Client: A phenylalanine on a loop, beside helices rich in leucine, marks this site on a Streptomyces DUF4158 domain-containing protein.

The target sequence is: MARTPLDLDELVEHWTLLKDEQALVSGKRGATRLGLAVLLKFYTQYGRFPRNRAELPGEAVEFVARSVQVPASELWVRWSAGRRRCTGRGR

The starting minibinder, 65 residues long, is: MSEEKEIEKLMEKMKKEAKKILMDFAGDEAKSKKARKEIEKDAKDLVEFFKRKGIIKKVLKAQKQ

A model of the two together, with the target as the first chain:
């Protein structure tokens, strides 16, 4: 066991898109739809935007991804890709 | 300073932050002029949604405490 995941009650309470929130994001492109939805729910809970990827719980992103029909990998790969441009093998 | 002006200042700050994060999410797609325009619109739409839901006022009250 690596760590305790968010339980279903937290996902339903904090990471479920409401009807008007669904309407806001549904007109967006697939890749940005997930990012927008995650920012929306995070800000609604914390009153600020996330400072880094670690603040986004993987289970919450997966839950939101299902509701907007975008694979969660679209978010993780894109955010990680910005850091992967460095060639770290400069030995 | 009026509450309305404080709301506008916070909204502009939020738009800049959201735009920056969405650009990071987009990665290489953000190199396209079309994608950057869409991201800017998305950030604007998000913050205006927050204004309609009264979220901007809630955040301002929390910051004054």
């Amino acid at each position: 066991m690596a760590r305790t995941p968010l339980d279903l009650d937290e996902l339903v309470e904090h990471w479920t898109l409401l009807k008007d929130e669904q309407a806001l994001v549904s007109g967006k492109r697939g890749a940005t739809r997930l990012g927008l939805a995650v920012l929306l729910k995070f800000y609604t809970q914390y009153g600020r935007f996330p400072r880094n990827r670690a603040e986004l719980p993987g289970e919450a992103v997966e839950f939101v991804a299902r509701s907007v029909q975008v694979p969660a990998s679209e978010l993780w790969v894109r955010w990680s890709a910005g850091r992967r441009r460095c060639t770290g093998r400069g030995r | 300073m009026s509450e309305e002006k404080e709301i506008e200042k916070l909204m502009e700050k939020m738009k800049k932050e959201a735009k920056k994060i969405l650009m990071d999410f987009a990665g290489d797609e953000a190199k396209s002029k079309k994608a950057r325009k869409e991201i800017e619109k998305d950030a604007k739409d998000l913050v205006e949604f927050f204004k309609r839901k009264g979220i901007i006022k809630k955040v301002l009250k929390a910051q004054k405490q």

How do they fit together?

Consultant: Every structure and binding outcome here is computed, not measured. The binder's first helix lays I21, L22 and F25 against target L39, with I21 also meeting that loop phenylalanine, target F49. Its second helix puts L46, its own F49 and F50 against target L40, flanked by salt bridges. Its third touches target Y43. Each mutant is compared with the parent, the best design so far.

Client: Are D42->W, D45->L and K53->H favourable for binding?

Consultant: Unfavourable, by prediction. Both binder aspartates lose salt bridges to target K28, and K53 loses one to target D20. The tryptophan spreads across target L24, V25 and L36, but apparently this does not compensate.

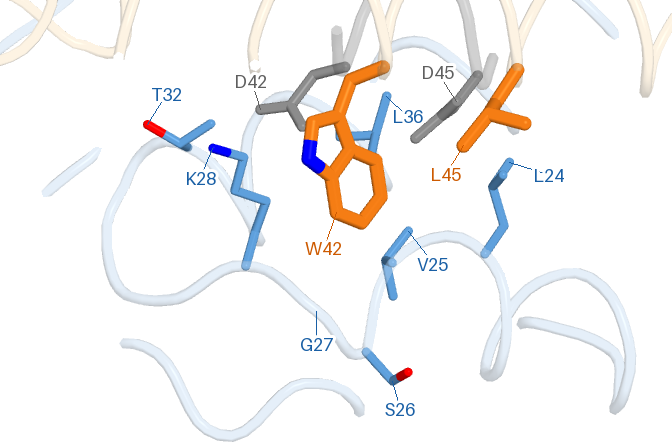
D42->W and D45->L near target L24, K28 and L36, with old side chains gray, new ones orange and target residues blue. The close-ups each come from a single predicted structure, whose polar contacts are dashed; the discussion ignores those that don't recur across predictions.

Client: Do L22->M, F25->Y and D42->L leave binding better or worse?

Consultant: Worse, in the model. Binder M22 keeps target L39 but loses L36, and L42 cannot pair charges with target K28. Binder Y25 keeps the old ring's contacts and adds a backbone hydrogen bond to target W79, so the cost may lie with the other edits.

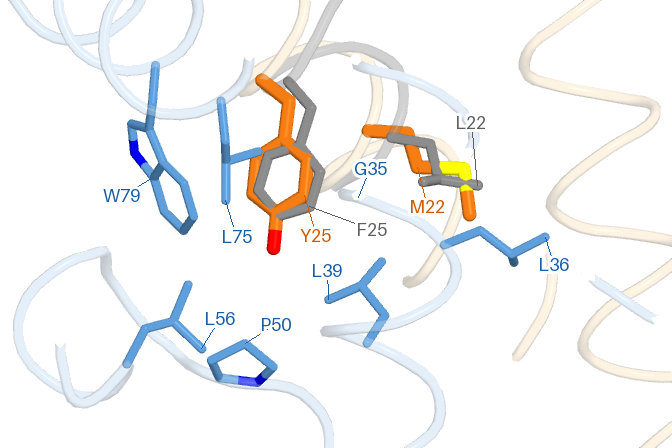
F25->Y and L22->M near target L36, L39 and W79.

Client: How does binding shift, if at all, with E12->R, I21->L and D28->E?

Consultant: No shift is predicted. Binder positions 12 and 28 stay off the interface. Leucine at 21, the same size as isoleucine, keeps target L39 and F49 and also reaches W79.

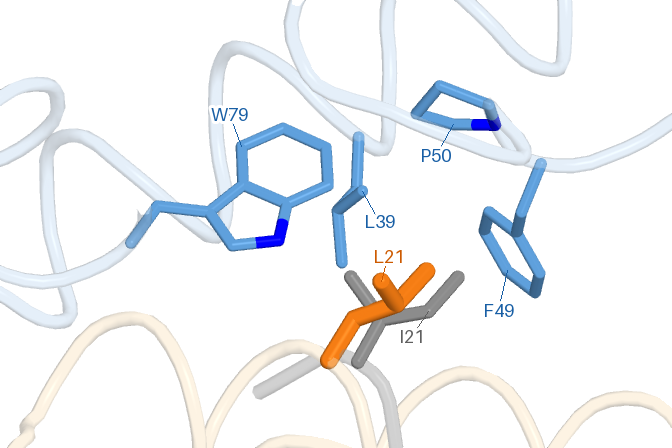
I21->L near target L39, F49 and W79.

Client: Should I expect E38->R, F49->H and F50->A to leave binding intact?

Consultant: Expect a change for the worse. Binder A50 is too short to reach target L40, Y43 and F49, and H49 also loses target L40. Position 38 makes no lasting contact either way. Uncovering that hydrophobic patch is the likely cost.

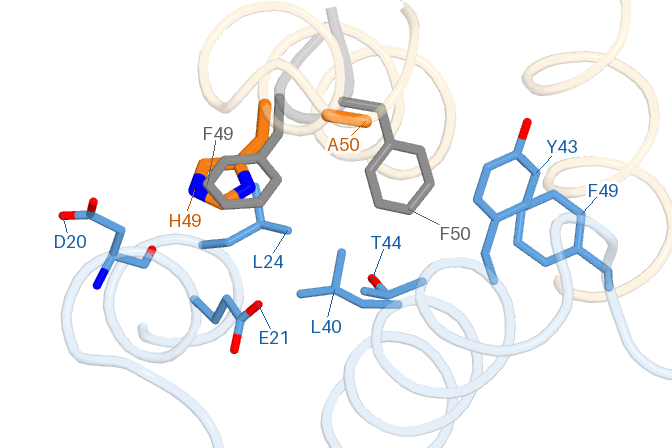
F49->H and F50->A near target L24, L40 and Y43.

Client: Are E17->T, I21->V and K41->I favourable or unfavourable?

Consultant: Neither; the prediction is neutral. Binder T17 still meets target F49, while V21 keeps target L39 and trades F49 for P50. I41 removes a positive charge near target K28, without evident net benefit.

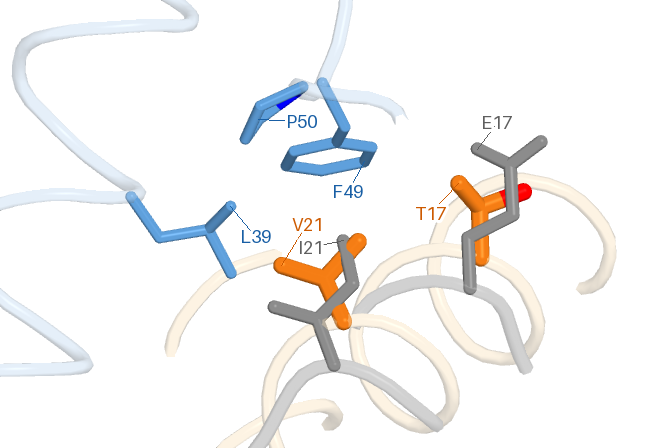
I21->V and E17->T near target L39, F49 and P50.

Client: Is binding better or worse with I21->L, F25->N and F49->Y?

Consultant: About equal, as modelled. Binder N25 gives up packing against target L39 and L75 but hydrogen-bonds to the backbone of target A31 and W76. Binder Y49 and L21 add hydrogen bonds to target E21 and W79, respectively. These may offset the lost packing.

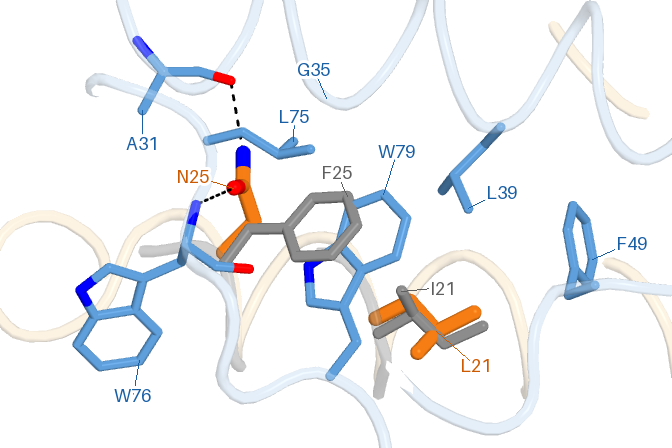
F25->N and I21->L near target A31, L39, W76 and W79.

Client: Does binding shift with I21->L, G27->P and F50->L?

Consultant: It shifts upward in the prediction, and this mutant becomes the parent. Binder P27 touches target R78, which glycine does not, and may stiffen the loop. L21 keeps its contacts, L50 retains only target Y43, and the third helix gains target T44 and G47. No single edit can take the credit.

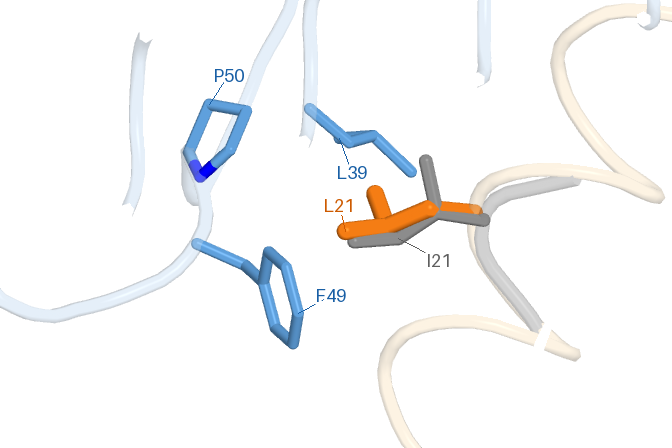
I21->L near target L39, F49 and P50.

Client: Will M23->S, D24->T and F49->L leave binding intact or change it?

Consultant: They change predicted binding for the worse. Binder L49 loses target L40, T24 rests against target R78, and position 23 stays out of contact. The binder also moves, pulling A18 and L21 off target F49, so the cause may not be local.

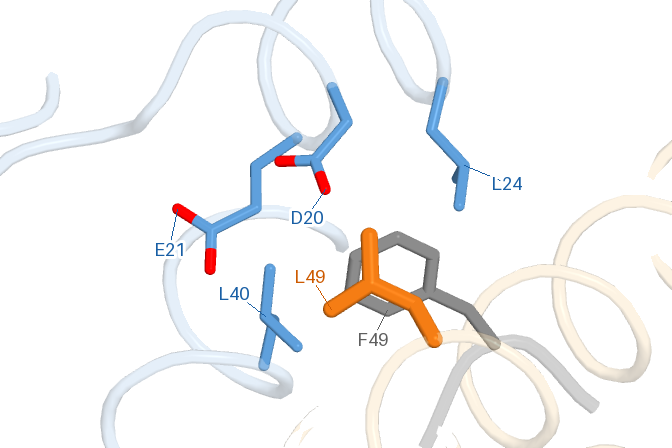
F49->L near target D20, E21, L24 and L40.

Client: Is the mutant with L22->E, F25->M and E29->F favourable?

Consultant: Unfavourable, the model says. Binder E22 leaves target L36 and L39 for the polar R29 and T32. M25 loses target L39 and W79, while F29 trades a hydrogen bond to target T32 for contact with R29. The binder repositions, plausibly because its hydrophobic footing is reduced.

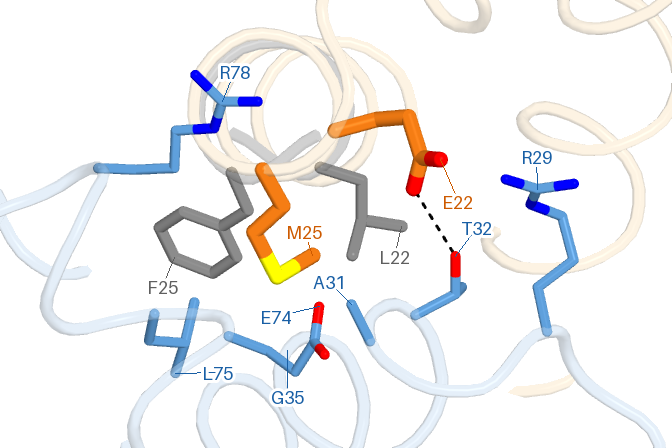
F25->M and L22->E near target R29, T32 and L75.

Client: With P27->G, E48->N and I56->V, does the mutant bind the target better or worse than the parent?

Consultant: Neither; computed binding is about equal. Binder positions 48 and 56 do not engage the target, and glycine drops the proline's contact with target R78, which therefore seems dispensable here.

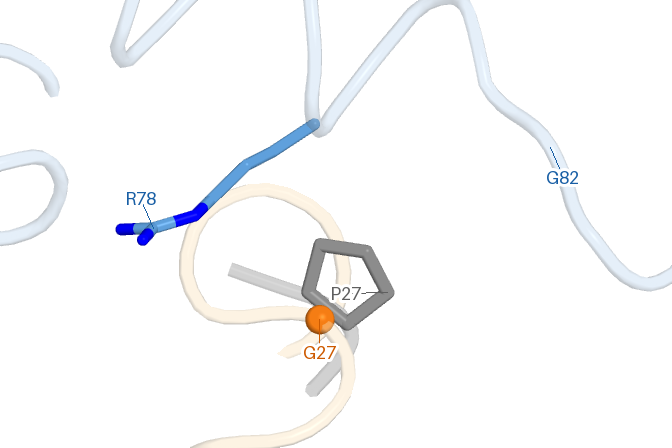
P27->G near target R78 and G82.

Client: How does binding respond to L21->W, L22->F and D42->P?

Consultant: It holds level in the model, so the parent stays. Binder W21 leaves target F49 for P50 and its neighbours, while F22 keeps target L36 and L39. Proline removes a salt bridge to target K28, but binder D45 forms one, perhaps compensating.

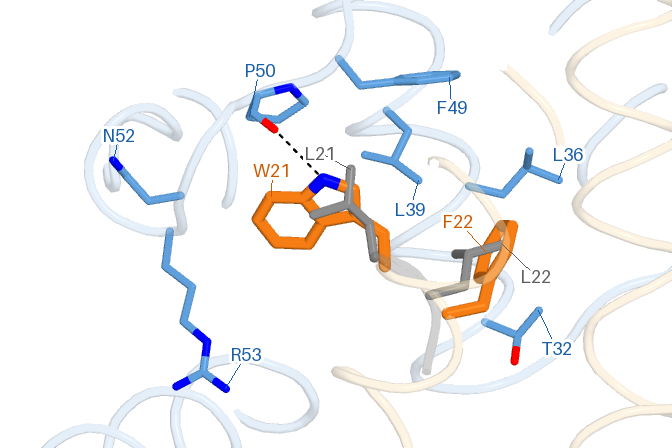
L21->W and L22->F near target L36, L39 and P50.

Client: Should I expect K19->F, D24->T and F49->L to change binding?

Consultant: Yes, for the better by prediction, and all three carry forward. Binder L49 keeps the ring's partners, including target L40, and F25 gains target A31 and a backbone hydrogen bond to R78. T24 only grazes the target, and F19 has no lasting contact. The earlier mutant with M23->S in place of K19->F fares worse; direct contacts at those two positions don't explain the difference.

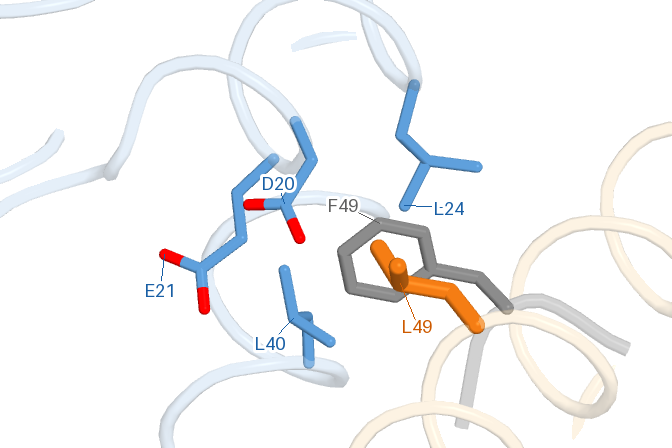
F49->L near target D20, E21, L24 and L40.

Client: Are L22->F, L49->R and K53->M favourable or unfavourable?

Consultant: Strongly unfavourable, as computed. Binder R49 takes over the salt bridges to target D20 and E21 that position 53 surrenders, but loses target L40. F22 leaves target L36 and L39, and the binder moves. Charge pairing apparently cannot replace that packing.

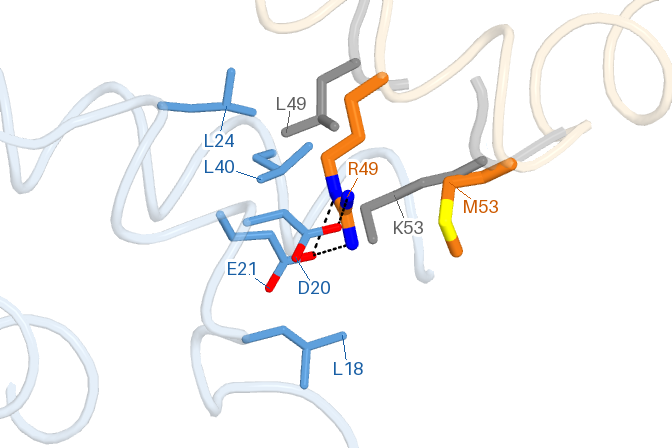
L49->R and K53->M near target D20, E21 and L40.

Client: Is binding better or worse with M14->Y, F25->H and L46->I?

Consultant: Far worse, by prediction. Binder H25 keeps only target A31, losing the rest of the phenylalanine's pocket. Y14 leaves target Y43 for L36, L39 and F49, and I46 loses target F49. The whole binder is displaced, so blame is hard to divide.

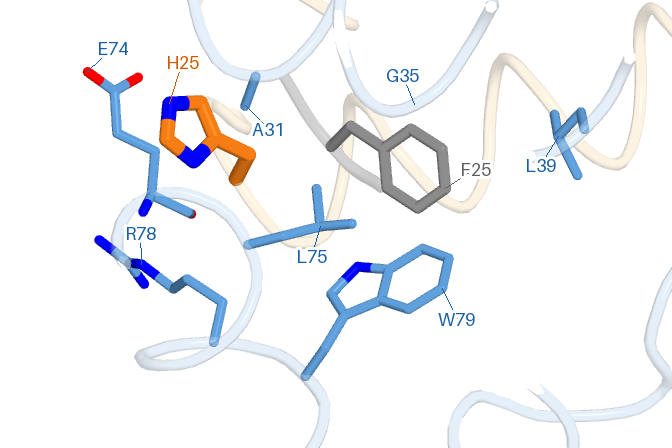
F25->H near target A31, L39, L75 and W79.

Client: Is there any shift with E17->D, P27->Y and I55->V?

Consultant: None is predicted. The shorter binder D17 still reaches target F49, and V55 still meets target Y43 and T44. Y27 loses a light touch on target R78, which pairs with binder D28 instead.

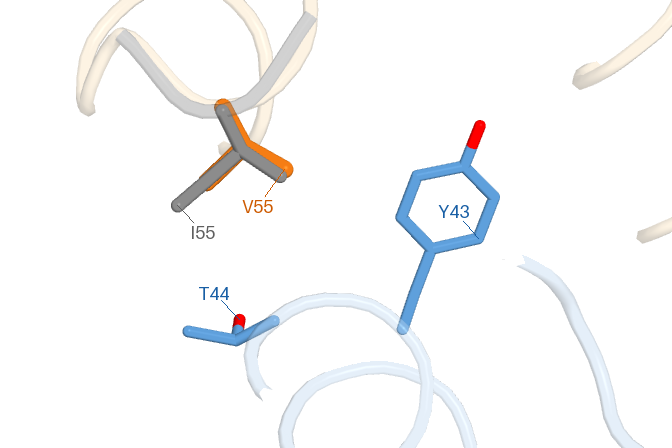
I55->V near target Y43 and T44.

Client: Do T24->D, P27->G and L49->F leave binding intact?

Consultant: No, modelled binding worsens. The edited residues' contacts hardly change, but binder F25, D42 and L46 lose target A31, L36 and L24, respectively. Binder F19 remains, so it seems insufficient to sustain the parent's advantage.

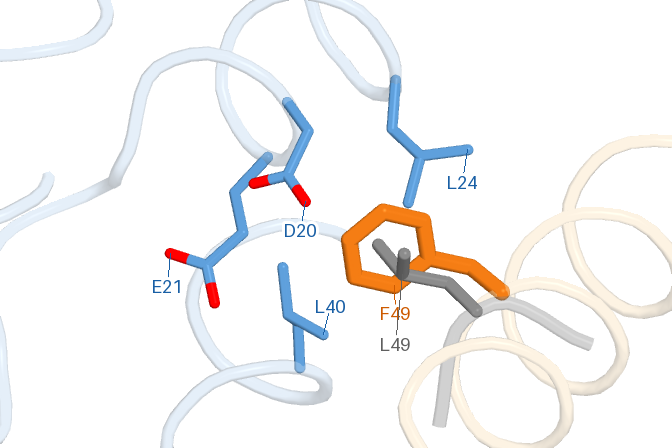
L49->F near target D20, E21, L24 and L40.

Client: Which design comes out best?

Consultant: The one carrying K19->F, I21->L, D24->T, G27->P, F49->L and F50->L. It is predicted to bind better than the start, with a confidently modelled interface.

Its sequence is: MSEEKEIEKLMEKMKKEAFKLLMTFAPDEAKSKKARKEIEKDAKDLVELLKRKGIIKKVLKAQKQ

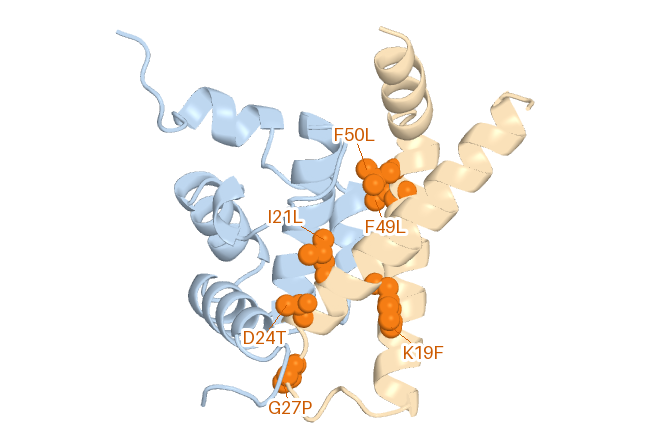
The final complex, with the target pale blue, the binder pale orange and side chains that differ from the start as orange spheres.

Client: What does this target want from a binder?

Consultant: The predictions favour hydrophobic cover for target L36, L39, L40, Y43 and F49, supplied by binder leucines at 21, 22, 46, 49 and 50, with M14 and I55 against target Y43. Binder F25 fits among target G35, L39, L75 and W79. At the edge, they favour an acid at binder 42 for target K28 and a lysine at 53 for target D20 and E21.

Binder position 21 accepts hydrophobic side chains of varied size, and N25 or P42 is tolerated in mutants that gain other contacts. The predictions argue against charge at 22 or 49, histidine at 25, alanine at 50, and stripping several salt bridges together. Because the edits come in groups, each of these preferences is an inference.